# Designing a minibinder against an Enterococcus mundtii SIS domain-containing protein

The target is an SIS domain-containing protein from Enterococcus mundtii.

Target sequence: MENHIQTIENLKKKDFTDLCTMMANANRIFIYGSGDIQTLVSSYMKLLFVHNGLILYDFGAVSINKQFYQIIQPEDLVLLITLNGESPEVVKLAKQLKQRNIQTIGITKLRNSTVSKLCDETIFFLNPELQDQEDILTPFETTSTLFFVIEYFLLKYDAWQKQTNKSS

Starting binder sequence: QSRSRSKRRNTALFNALQSKARSMQILLKKYNPELAERLKRAFNRLAQEFRKNGSLSDEVLQAYFAESLEILREFLEEEDQ

All structures and outcomes here were computed from models of the interface, not measured.

## First and third helices

The first trial was Y31M/F65Y. Binder Tyr31 rested against target Ile5, and binder Phe65 against target Tyr44, Leu47 and Leu48. The variant was predicted to bind about as tightly as the starting design, which remained the current lead. Met31 found no consistent partner and Tyr65 let go of Leu48, so neither lost contact seemed essential in this combination.

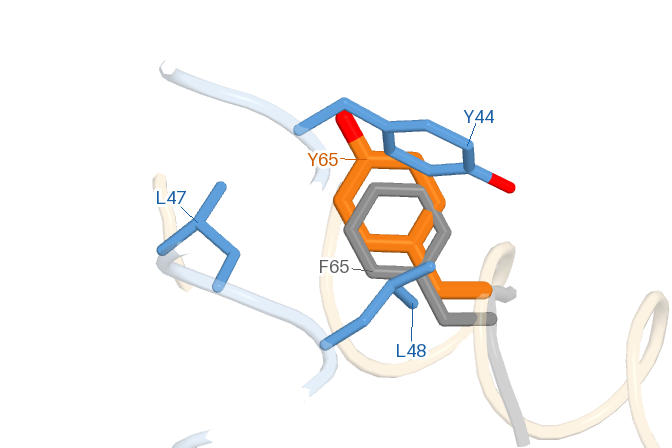
F65Y with target Tyr44, Leu47 and Leu48, showing the old side chain in gray, the new one in orange and target residues in blue. In every panel, a dashed line is a polar contact in that particular model; the text follows the consensus of the predictions, so the two can differ.

Next came S23V, at a binder serine that grazed target His4 and Ser144. With the current lead as the baseline, predicted affinity held level, and the change was dropped. Valine sat more snugly against both residues, but binder Met24 lost target Phe148, so gains and losses may have cancelled.

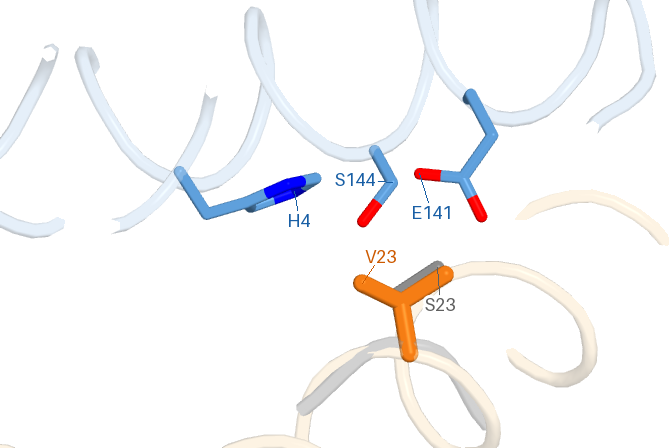
S23V with target His4, Glu141 and Ser144.

S23N/S68A changed that serine again, along with binder Ser68, which brushed target Glu151. The model expected unaltered binding, and the lead stayed. Asn23 only skimmed target Ser144 and Ala68 had no lasting contact, suggesting that both positions were peripheral.

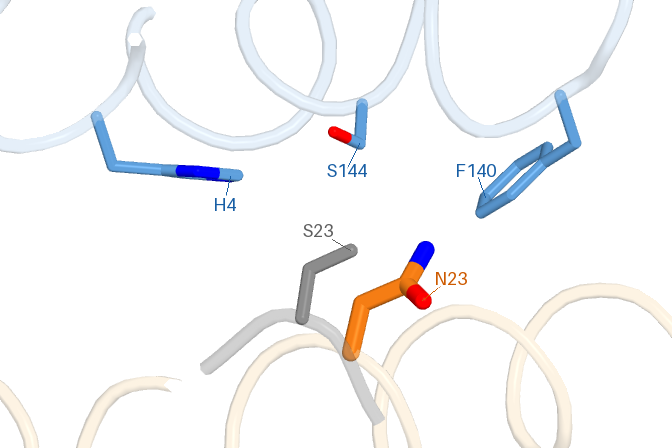
S23N with target His4, Phe140 and Ser144.

L69F/L72I replaced two leucines on the binder's third helix. Both touched target Glu151 and Leu155, with Leu69 also reaching Leu154 and Leu72 reaching Phe148. The result was a predicted equivalent binder and was not kept. Phe69 traded Leu155 for target Leu48, while Ile72 held only Glu151. The larger ring may have made up for its neighbor's retreat.

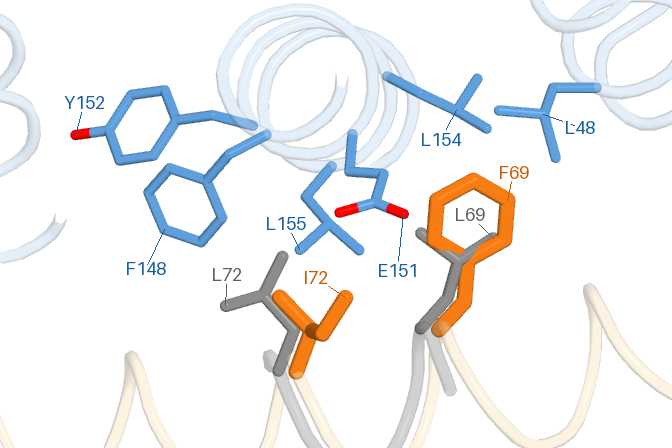
L69F/L72I with target Leu48, Phe148, Glu151, Tyr152, Leu154 and Leu155.

## The loop at position 57

S57G changed a binder loop residue that had no regular contact with the target. The binder appeared to bind more tightly in the model, and this became the current lead. Gly57 made no contact either, so the contacts don't explain the gain. Glycine can adopt backbone angles that strain other residues, which may have helped the loop position the helices.

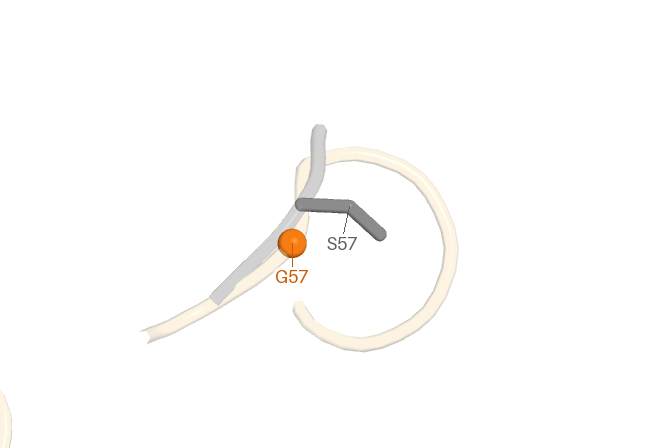
S57G, with no target residue close enough to be drawn.

## The helical face opposite target Leu40, Tyr44 and Phe148

A12D put a charge on binder Ala12, which in the current lead lightly touched target Leu40 and Phe140. Set against that lead, it was an equivalent binder in the prediction and was left behind. Asp12 leaned on Leu40, a nonpolar partner with little to offer a carboxylate.

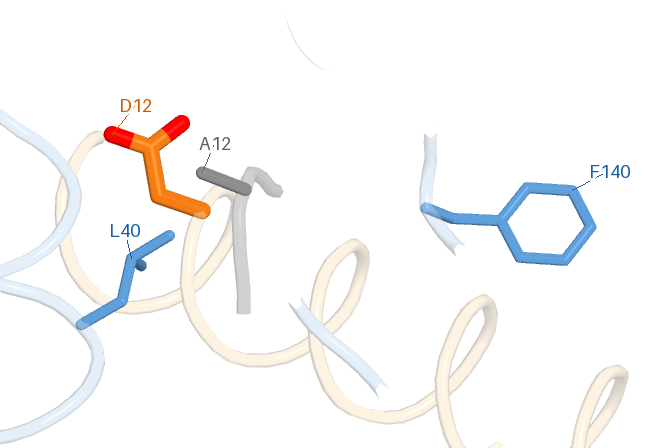
A12D with target Leu40 and Phe140.

M24Q changed the binder methionine lying against target Phe148. The complex was computed to be about as tight as before, so methionine stayed. Gln24 gave up the ring and hydrogen-bonded to target Glu151, apparently an even exchange of nonpolar contact for polar.

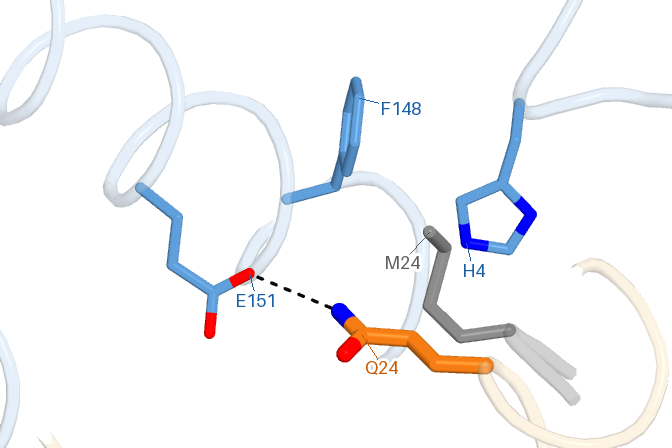
M24Q with target His4, Phe148 and Glu151.

F65W enlarged the binder ring that met target Tyr44, Leu47 and Leu48. It lowered predicted affinity and was discarded. Trp65 lost Leu48, but so had Tyr65 in a variant that held level, so that alone is a poor explanation. Contacts also shifted along the first helix, where binder Leu17 left target Tyr44 and binder Ser19 lost a hydrogen bond to the backbone of target Glu141. The bulky indole probably disturbed how the binder sat.

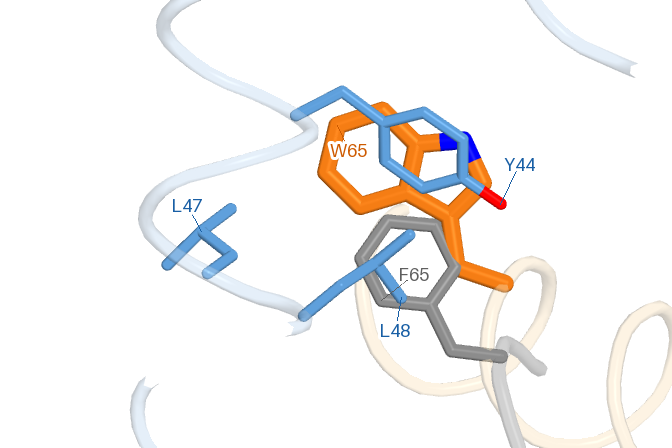
F65W with target Tyr44, Leu47 and Leu48.

R9S/L13V altered two lightly engaged binder residues, Arg9 near target Thr39 and Leu13 near target Leu40. The model expected greatly diminished binding, and the lead was unchanged. Ser9 had no contact and Val13 pressed against Leu40. Farther away, binder Leu17 and Leu76 lost target Tyr44 and Ile8, and binder Asp80 lost its salt bridge to target Lys12. Both new residues favor helices less than the originals, so the first helix may have shifted, though neither can be blamed individually.

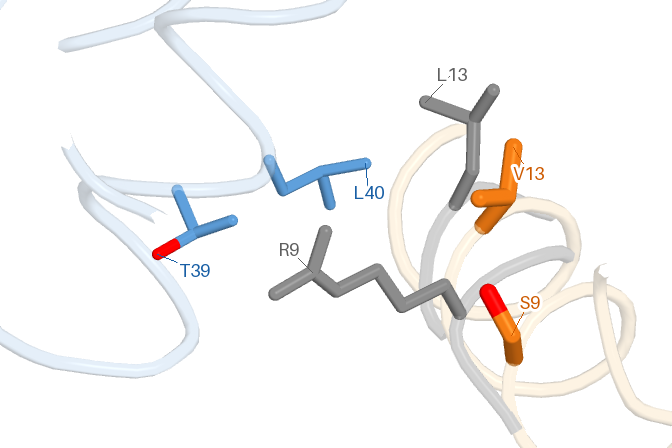
R9S/L13V with target Thr39 and Leu40.

K20H replaced a binder lysine that lay along target Phe147 and Glu151 and formed a salt bridge with the glutamate. With it installed, the design was predicted to be a superior binder and became the current lead. His20 hydrogen-bonded to Glu151 and to both the side chain and backbone of target Ser144, while contacting Phe147, Phe148 and Glu151. An imidazole offers a flat face and two polar nitrogens, which likely suited this mixed aromatic and polar site better than a flexible lysine.

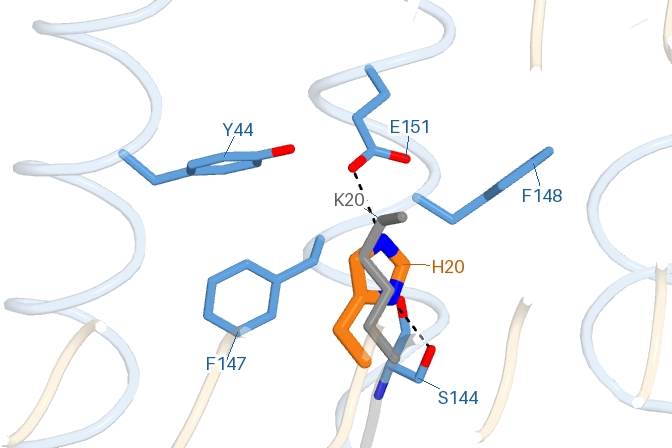
K20H with target Tyr44, Ser144, Phe147, Phe148 and Glu151.

S23T returned to binder Ser23, now just within reach of target His4, Glu141 and Ser144. The modelled binder appeared to hold on just as tightly, and serine stayed. Thr23 settled against target Met1 and Ser144, but binder Asn15 lost target Phe140 and binder Ser19 lost its hydrogen bond to the Glu141 backbone. As with valine, local gains seemed to be offset elsewhere.

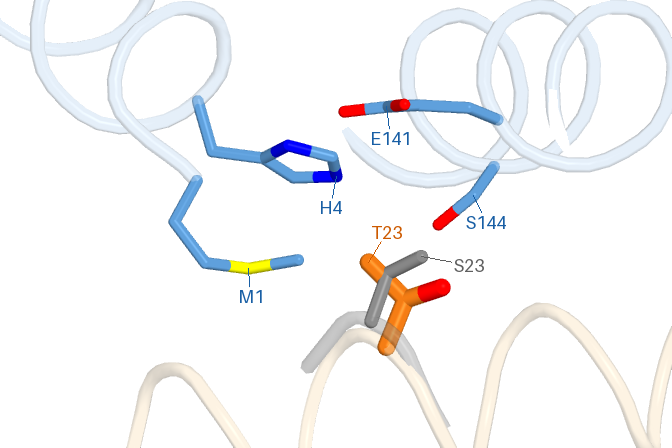
S23T with target Met1, His4, Glu141 and Ser144.

L69I/L72M revisited the binder leucines covering target Phe148, Glu151, Leu154 and Leu155. This variant was a weaker binder than the current lead in the prediction and was dropped. All the pair's contacts survived and Ile69 added target Leu48, so lost contacts don't account for it. Side-chain shape may have mattered, but the two changes can't be separated.

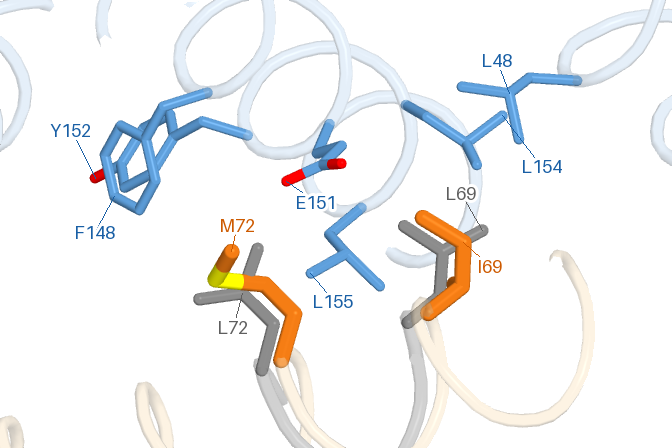
L69I/L72M with target Leu48, Phe148, Glu151, Tyr152, Leu154 and Leu155.

## Around target Phe140, His51 and the N-terminus

N15E changed the binder asparagine resting on target Phe140. The complex was predicted to match the current lead, which was retained. Glu15 kept the same contact, suggesting that the ring was fairly indifferent to which of these polar side chains covered it.

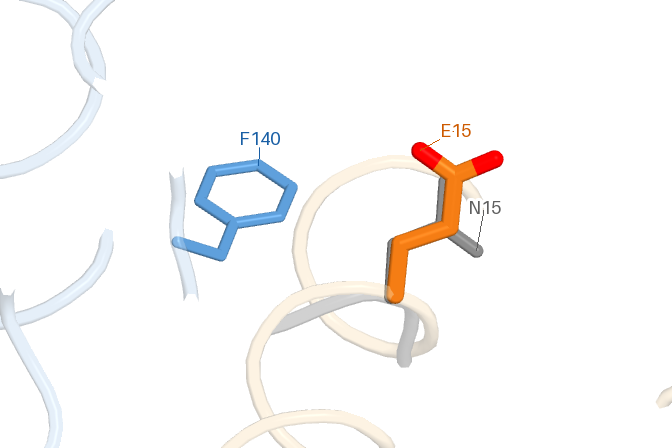
N15E with target Phe140.

A16I/Q62N changed binder Ala16, which sat against target Phe147, and binder Gln62, which touched and hydrogen-bonded to target His51. The pair lowered computed affinity and was not adopted. Asn62 preserved both interactions, and Ile16 reached target Leu40 and Phe140 as well as Phe147. However, binder Asn15 lost Phe140 and binder Arg9 lost a hydrogen bond to target Ser43. Isoleucine may have crowded a spot that fitted alanine, although the shorter residue at 62 could also have contributed.

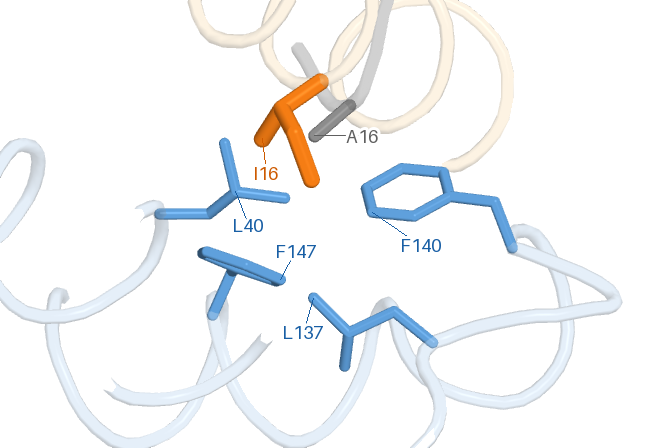
A16I with target Leu40, Leu137, Phe140 and Phe147.

S19F/F65L touched both helices. Binder Ser19 contacted target Phe140 and hydrogen-bonded to the Glu141 backbone, while binder Phe65 met target Tyr44, Leu47 and Leu48. The model expected improved binding, and the pair was carried into the current lead. Phe19 gave up the hydrogen bond but spread across target Phe140, Glu141 and Ser144, and the smaller Leu65 kept Tyr44 and Leu48. Binder Leu13 and Leu17 also gained contact with target Leu40 and Phe147, respectively, though a few contacts elsewhere faded. More buried surface at 19 and less bulk at 65 are both plausible causes, and neither was tested alone.

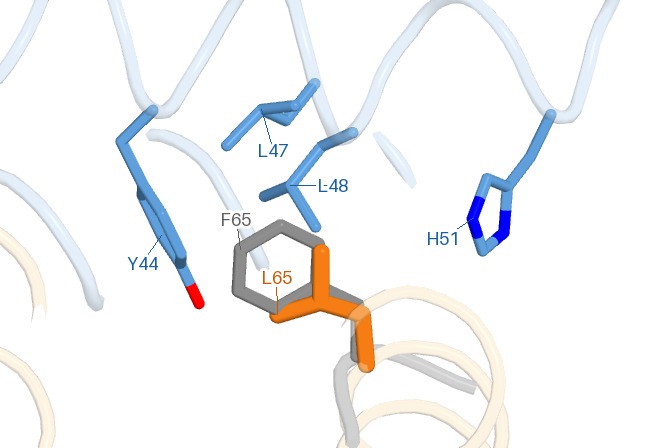
F65L with target Tyr44, Leu47, Leu48 and His51.

I26A trimmed a binder isoleucine that only brushed target Met1. The design was predicted to be an equivalent binder, and the lead stood. Ala26 no longer reached the target reliably, so that glancing contact was probably worth little.

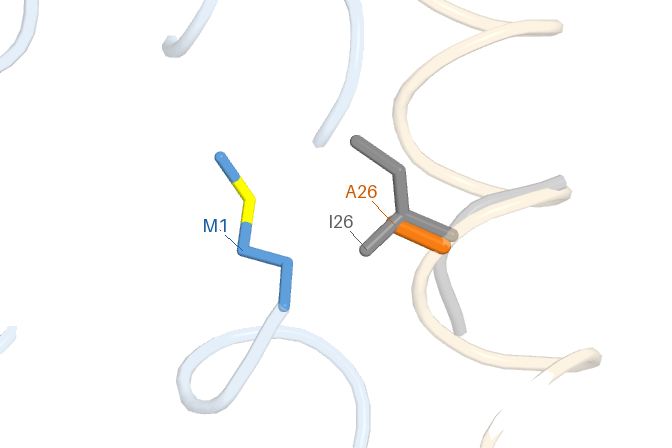
I26A with target Met1.

S23T was then tried on the updated lead, where binder Ser23 skimmed target Met1, His4 and Ser144. Binding again appeared just as tight in the model, and the change was set aside. Thr23 nestled against His4, while binder Leu27, Tyr31 and Leu76 lost target His4, Ile5 and Ile8, respectively. Extra bulk here seemed only to redistribute contacts.

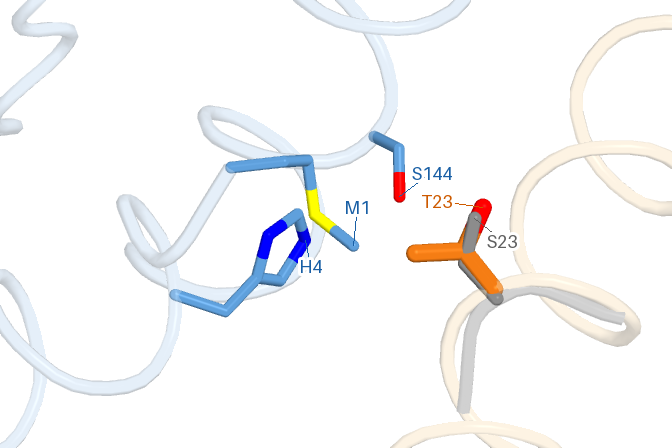
S23T with target Met1, His4 and Ser144.

A66R lengthened binder Ala66, which lay at the edge of target His51. Against the current lead, it was predicted to be an equivalent binder and was not kept. Arg66 lay against His51 but formed no salt bridge, and the added contact was probably too peripheral to matter.

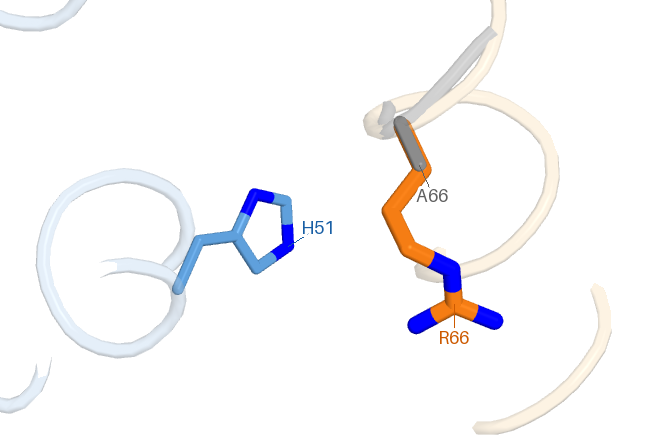
A66R with target His51.

## The interface as a whole

The best design carried S19F, K20H, S57G and F65L, and was predicted to bind far better than the start, with a confidently modelled interface.

Final binder sequence: QSRSRSKRRNTALFNALQFHARSMQILLKKYNPELAERLKRAFNRLAQEFRKNGSLGDEVLQAYLAESLEILREFLEEEDQ

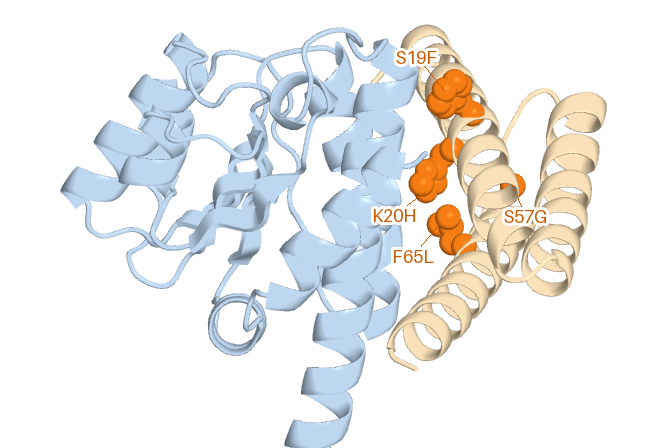
The final complex, with the target pale blue, the binder pale orange and side chains that differ from the start shown as orange spheres.

The predictions favor a largely nonpolar face on two binder helices, with well-placed hydrogen bonds. On the first helix, the clearest preference is histidine at 20, linking target Ser144 and Glu151 beside Phe147 and Phe148. Around it, the favored design has an aromatic ring at 19 over target Phe140, a small alanine at 16, and leucines at 13 and 17 against target Leu40, Tyr44 and Phe147. Binder Leu27 and Tyr31 cover the target's N-terminal helix.

On the third helix, the models favor leucine at 65 against target Tyr44 and Leu48, at least together with Phe19. Leucines at 69, 72 and 76 continue that nonpolar strip, flanked by a hydrogen bond from binder Gln62 to target His51 and a salt bridge from binder Asp80 to target Lys12. Away from the interface, glycine is favored at loop position 57.

The changes tried at binder positions 12, 15, 23, 24, 26 and 66 made little predicted difference. The predictions argue against tryptophan at 65, the pairs A16I/Q62N and L69I/L72M, and especially R9S/L13V. They also caution against judging a side chain only by how many neighbors it touches, since added contacts often brought no gain.